Antibody side chains against a bacterial DUF4268 domain

This site posed a problem of mixed chemistry. Its helices and loops placed acidic and basic groups beside methionines, leucines and exposed glycine backbone, so a binder had to cover nonpolar surface without stranding charges away from water. The target was a bacterial DUF4268 domain-containing protein, and the binder an antibody Fv.

Target sequence: MKDYAKVVIEKKGLSSLQESINIGKQVMEQKLAAYKKKIEKFEQARGMDTKTFTMLFNKGELGDNKEWIEWDHVANVANLLNRKIHDLENLKYEY

Starting binder: VH: EVQLVQSGAEVKKPGESLKISCKGSGYTFTDYFLHWVRQAPGQRLEWMGSINPRYGTPAYNQKFKDRFVFSLDTSVSTAYLQISSLKAEDTAVYYCARYSDTGFDYWGQGTTVTVSS VL: DIQMTQSPSSVSASVGDRVTITCSASQGDSDLLNWYQQKPGKAPKLLIYHANKLQSGVPSRFSGSGSGTDFTLTISSLQPEDFATYYCQYGYDGSFTFGGGTKLEIK

Computed backbone of the complex, before any changes:
Amino acid sequence: MKDYAKVVIEKKGLSSLQESINIGKQVMEQKLAAYKKKIEKFEQARGMDTKTFTMLFNKGELGDNKEWIEWDHVANVANLLNRKIHDLENLKYEY
Amino acid sequence: EVQLVQSGAEVKKPGESLKISCKGSGYTFTDYFLHWVRQAPGQRLEWMGSINPRYGTPAYNQKFKDRFVFSLDTSVSTAYLQISSLKAEDTAVYYCARYSDTGFDYWGQGTTVTVSS
Amino acid sequence: DIQMTQSPSSVSASVGDRVTITCSASQGDSDLLNWYQQKPGKAPKLLIYHANKLQSGVPSRFSGSGSGTDFTLTISSLQPEDFATYYCQYGYDGSFTFGGGTKLEIK
């Protein structure tokens, strides 16, 4: 069961909060788009999708290569950004 | 079950074109790169390249950058290999195969192409 | 580009024999070396992946070993159905390179 929190603010501050959240979401979306292009380049160069790469990397089946570490990092950040954007899209406003 | 089903054998003359299809089923087609592998009569397996099924972006072995075009139609889970200006040395069996964390785990049955001069 | 040297190019053996096939990569330090069996008129079939892992449904008489650049496929007790050509395949730097193949003939 999810654990929910409520935040209480004065009504006059609501528009400023919503604007800040929207700006932050836009920044995350821009960063996610850039990371998706990096992912596409990794996939294209190696002839495999990132899910396949992640399975190989986590199993220790790949050698030590700076590129593998970077690909894994980019994939993890993209997943994190996706989750954060989703969380912001699911915010509820009661006033 | 995972299957890759290729179009039937082709007999062609030099200078003609052909298009081989490879239809995937039993898995999410856009989750795995699809690769093309050639085998001339009595010869080794030869990797030709791949196509990213999510974006349709091909990558070619340098040897196959000319006259060979990979494409796909994700709405019918099908990849295509088009060969233009056919030559006698294009006589071979052409396979599609998907690449997963276990390697080329599923292969099409092969399409035999005969180019008679 | 990575070059694969597979040997022998052919071998003739009897049912029950132990057969060993080798592949060497010109460079590399990963275990992404796979072994395939190809019978006449058929597509290749995956036997061993990542040097030493047996694919589902493959008899336990097949085994793989090695790491880095040198790899071995072993058939511990040859059966009549093992007549085939065997290929190694290495995917290290974005190319998917097959070895030259080993034709296994049953005496």

All structures and binding effects were computed predictions, with no experimental measurements behind them. Numbering runs sequentially along each chain; binder residues carry VH or VL, and all others belong to the target. Each variant was built on the reference, the best design so far, and replaced it only if predicted to bind better.

1. The VH F33V + VL L32N change was predicted to decrease affinity for the target. VH Phe33 had lain against Glu43, Gln44, Gly47, Met48 and Asp49, and VL Leu32 against Leu56. The variant could not be placed reliably, but a small valine and a polar asparagine plausibly covered these surfaces less well.

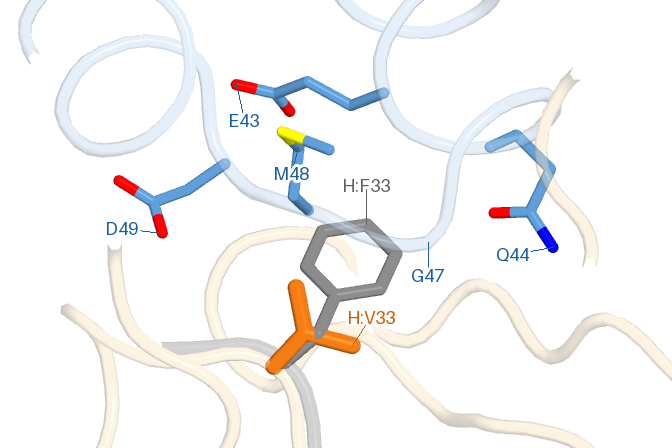
VH F33V, overlaid on the earlier pose near Glu43, Gly47 and Met48, with the old side chain gray, the new one orange and target residues blue. These views use one predicted model apiece and draw its polar contacts as dashes; the text goes by what most predictions agree on, which may be fewer bonds.

2. Predicted affinity following VH F33L + VL K53Y decreased relative to the reference. Leucine lacked the flat face of VH Phe33, and tyrosine could not reproduce the salt bridge from VL Lys53 to Glu61. The binding geometry was uncertain, and either loss could have been responsible.

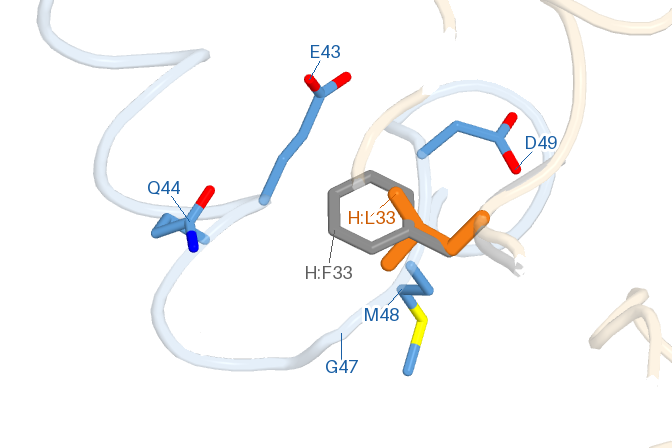
VH F33L, overlaid on the earlier pose near Glu43, Gly47 and Met48.

3. The VL D31E + L32I variant was expected to keep about the same affinity. VL Asp31 had only grazed Glu61, and glutamate found no steady partner. VL Ile32 packed against Glu61 where leucine had met Leu56, suggesting some tolerance for a similar hydrocarbon. The starting design remained the reference.

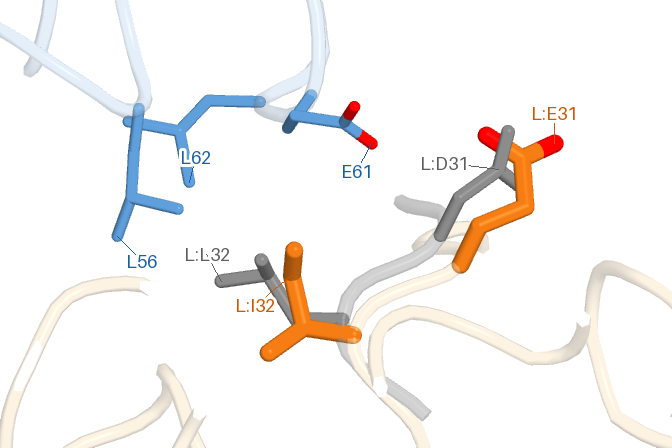
VL D31E + L32I beside Leu56, Glu61 and Leu62.

4. As for VH Y55R + VL D93L, it bound worse in the model. VH Tyr55 had rested on Glu40, and VL Asp93 had brushed Ala45 and Arg46. Arginine might have paired with Glu40, but no dependable pose showed this, and losing an acid near Arg46 may have been costly.

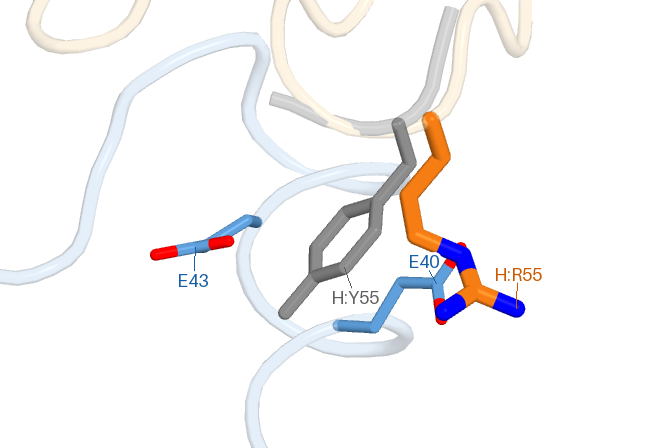
VH Y55R beside Glu40 and Glu43.

5. The VH S100R + VL L32E change decreased computed affinity. VH Ser100 had scarcely reached Thr52, while VL Leu32 had covered Leu56. The new contacts were unresolved; arginine may have crowded the interface, or glutamate may have suited the nonpolar Leu56 and acidic Glu61 poorly.

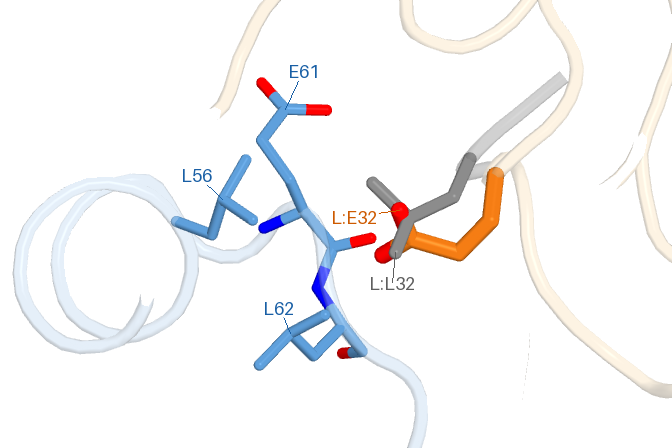
VL L32E, overlaid on the earlier pose near Leu56, Glu61 and Leu62.

6. Following VH R54N + Y55F, predicted affinity fell. VH Arg54 had formed a salt bridge with Glu43, which neutral asparagine could not supply, while VH Tyr55, against Glu40, lost only its hydroxyl. The lost charge was a plausible cause, although no reliable pose supported that inference.

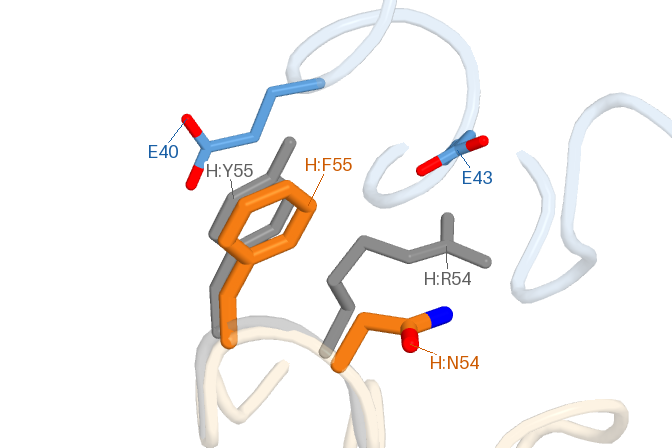
VH R54N + Y55F beside Glu40 and Glu43.

7. The VL L32G + Y92N variant was predicted to lose affinity, and its placement was uncertain. Glycine removed the VL side chain that had met Leu56. VL Tyr92 had hydrogen-bonded to Arg46 through its backbone, which asparagine retained, so lost bulk at either position seemed a likelier explanation.

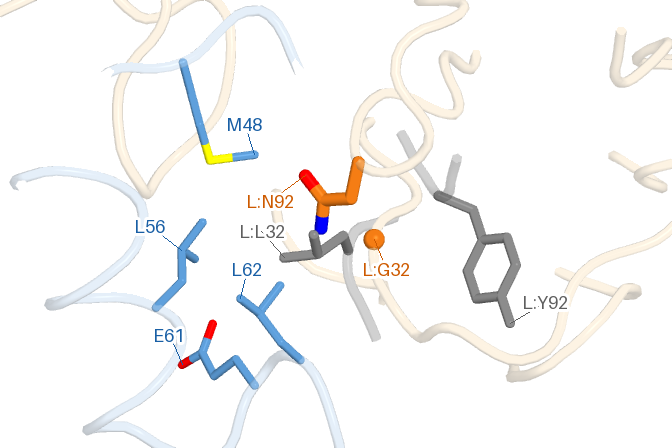
VL L32G + Y92N near Met48, Leu56, Glu61 and Leu62.

8. With VL G94L + F96E, modelled binding was worse. VL Gly94 had lightly touched Ala45 and Arg46, and VL Phe96 had covered Gly47. No convincing pose emerged. Leucine may have strained the binder's loop, or glutamate may have buried a charge where the ring had been.

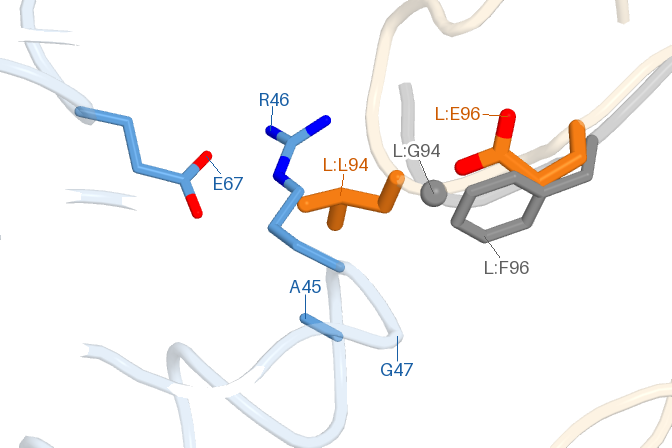
VL G94L + F96E, overlaid on the earlier pose near Ala45, Arg46 and Gly47.

9. The VH Y55L + VL D29N change increased predicted affinity. VH Leu55 packed on Glu40 as tyrosine had, so that contact needed no ring. VL Asn29 kept the aspartate's light touch on Gly63 and also reached Asp64, where removing a negative charge may have eased repulsion. Both edits entered the reference.

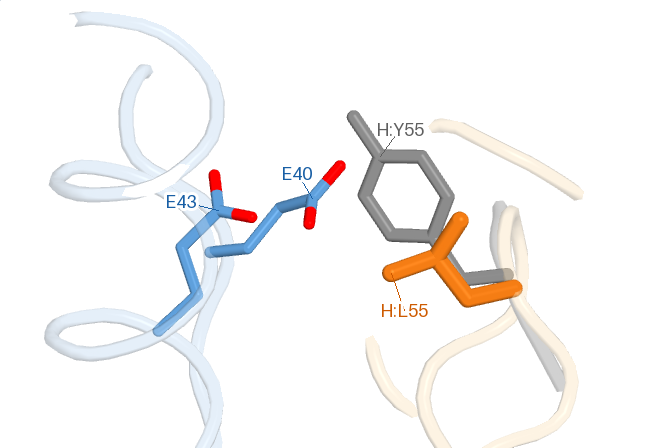
VH Y55L beside Glu40 and Glu43.

10. Affinity following VH Y32L + Y99L was computed to increase, and both edits were kept. VH Leu32 still only skimmed Asp49 and Thr52, and VH Leu99 retained the packing on Met48. Elsewhere, VH Ala59 met Gln44, VL Tyr92 met Met48, and VL His50 left Leu56 and hydrogen-bonded to Glu61. The smaller side chains perhaps let the Fv settle differently.

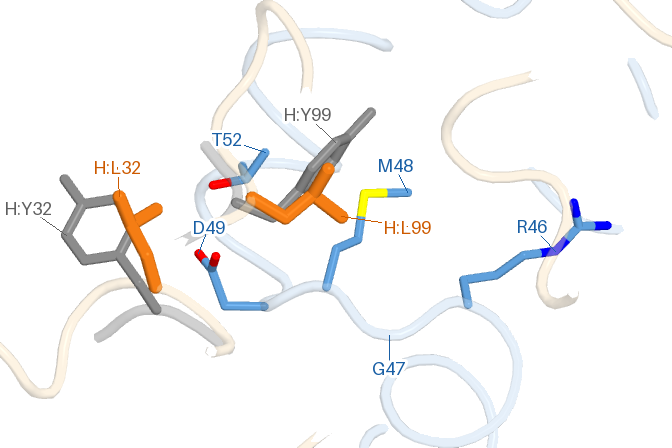
VH Y32L + Y99L near Met48, Asp49 and Thr52.

11. The VH F33L + S100G variant was predicted to lose a great deal of affinity and had no trustworthy pose. VH Phe33 had spanned Glu43, Gly47, Met48 and Asp49, whereas VH Ser100 hardly touched Thr52. Leucine at VH 33 had now accompanied a loss with different partner edits, implicating the missing ring, though glycine could also have loosened CDR-H3.

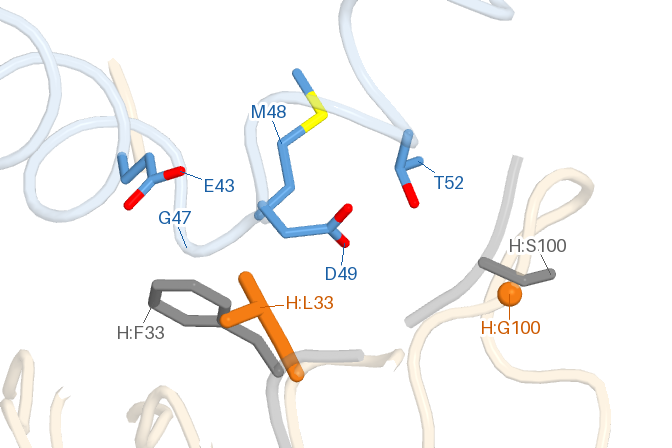
VH F33L + S100G, overlaid on the earlier pose near Gly47, Met48 and Thr52.

12. As for VH A59Y + L99Y, it bound far worse in the model, with contacts left undetermined. VH Ala59 had fitted against Gln44, where tyrosine may have been too large. The other edit restored a tyrosine tolerated earlier beside Met48, but also undid part of the previous favorable pair.

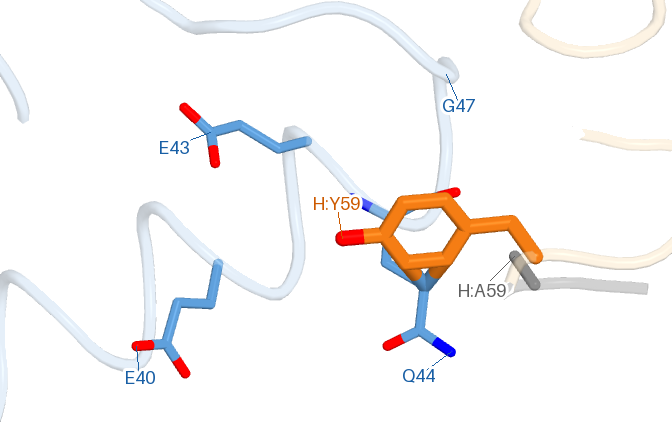
VH A59Y near Glu43, Gln44 and Gly47.

13. The VL S30D + F96V change sharply decreased predicted affinity. VL Ser30 had grazed Leu62, and VL Phe96 was by then packing on Arg46. Lacking a reliable pose, the explanations stayed tentative: aspartate brought charge toward an acidic loop, and valine offered arginine much less surface than a ring.

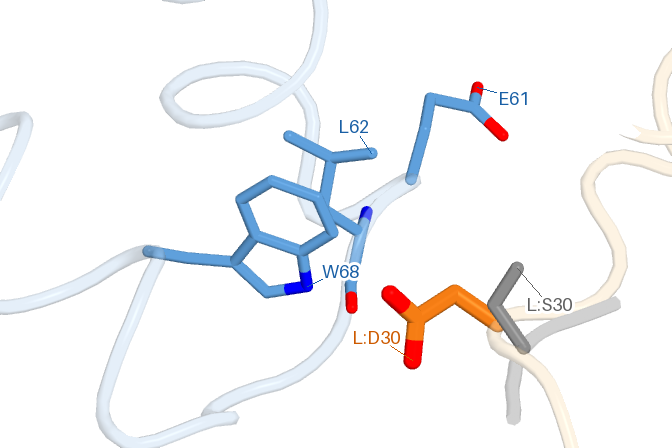
VL S30D, overlaid on the earlier pose near Glu61, Leu62 and Trp68.

14. Following VL D31K + G91N, computed affinity rose, and both edits were carried forward. Neither original residue had held a steady contact. VL Lys31 packed on Glu61 and made a backbone-to-backbone hydrogen bond with it; its charge probably suited the acidic loop, although it formed no salt bridge. VL Asn91 just reached Met48. VL Asp93 gained a salt bridge to Arg46, and VL Leu32 shifted from Leu62 to Leu56, while the VH Ala59 contact with Gln44 and the VL His50 hydrogen bond to Glu61 disappeared.

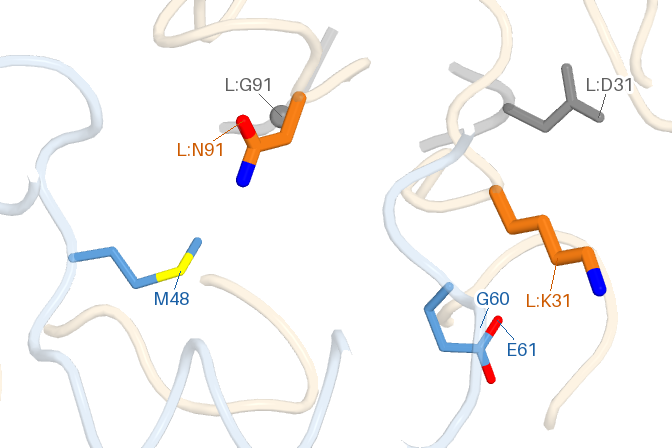
VL D31K + G91N near Met48, Gly60 and Glu61.

15. The VH D101F + VL N29T variant was predicted to gain affinity and became the reference. VH Asp101 had lain against Met55 and Leu56 while forming a salt bridge with Lys59. Phenylalanine packed on all three, suggesting that nonpolar coverage could outweigh an ion pair here. VL Thr29 preserved the packing on Gly63 and hydrogen bond to the Asp64 backbone that asparagine had by then acquired. VH Ala59 returned to Gln44.

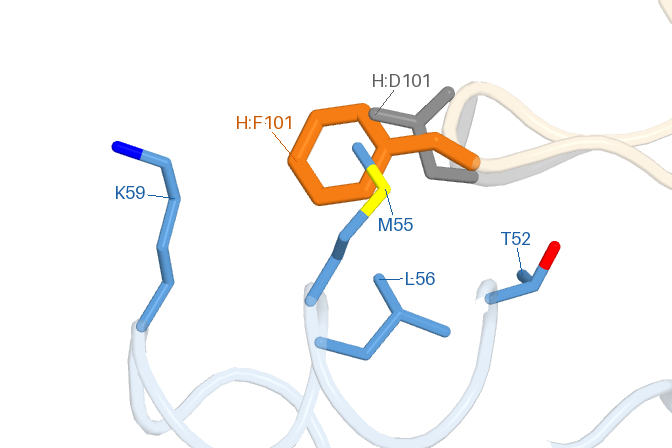
VH D101F beside Met55, Leu56 and Lys59.

16. With VH F33K + F101E, modelled binding was far worse, and the pose was indeterminate. Charges replaced the ring over Glu43, Gly47, Met48 and Asp49 and the ring over Met55, Leu56 and Lys59. Opposite charges lay nearby, but pairing with them presumably could not repay the lost packing.

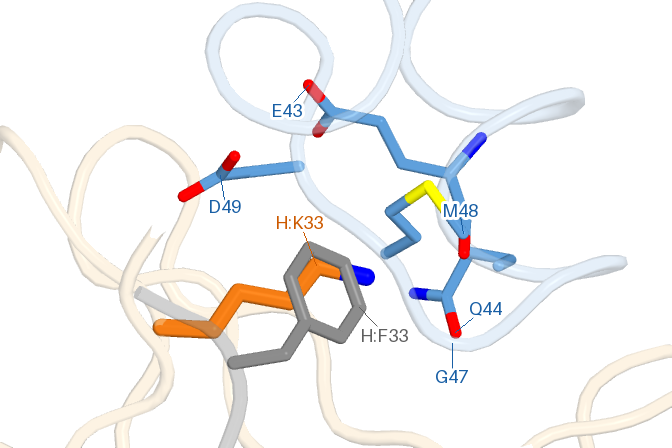
VH F33K near Glu43, Gly47, Met48 and Asp49.

The best design was variant 15, which had a confidently modelled interface and was predicted to bind far better than the start. It carried VH Y32L + Y55L + Y99L + D101F and VL D29T + D31K + G91N.

Final binder: VH: EVQLVQSGAEVKKPGESLKISCKGSGYTFTDLFLHWVRQAPGQRLEWMGSINPRLGTPAYNQKFKDRFVFSLDTSVSTAYLQISSLKAEDTAVYYCARLSFTGFDYWGQGTTVTVSS VL: DIQMTQSPSSVSASVGDRVTITCSASQGTSKLLNWYQQKPGKAPKLLIYHANKLQSGVPSRFSGSGSGTDFTLTISSLQPEDFATYYCQYNYDGSFTFGGGTKLEIK

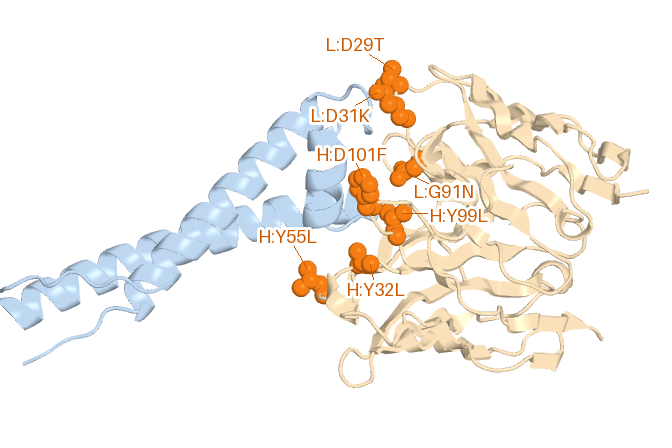
The final complex, with the target pale blue, the binder pale orange and side chains that differ from the start as orange spheres.

Because edits came in pairs, preferences at single positions remained inferences. The predictions favored nonpolar coverage of the target's middle: phenylalanine at VH 33 over Gly47 and Met48, leucine at VH 99 against Met48, and phenylalanine at VH 101 with leucine at VL 32 around Leu56. VH Leu55 and the small VH Ala59 fitted against Glu40 and Gln44, while VH His35 and the backbone of VH Pro58 hydrogen-bonded to Gly47 and Gln44.

Along the acidic loop, the predictions favored a neutral polar residue at VL 29 near Asp64 and lysines at VL 31 and 53 beside Glu61. An acid at VL 93 complemented Arg46 and hydrogen-bonded to Asn65. They argued against replacing the rings at VH 33 or VL 96 with smaller or charged side chains, putting glycine or polar residues at VL 32, enlarging VH 59, and adding acids near Glu61.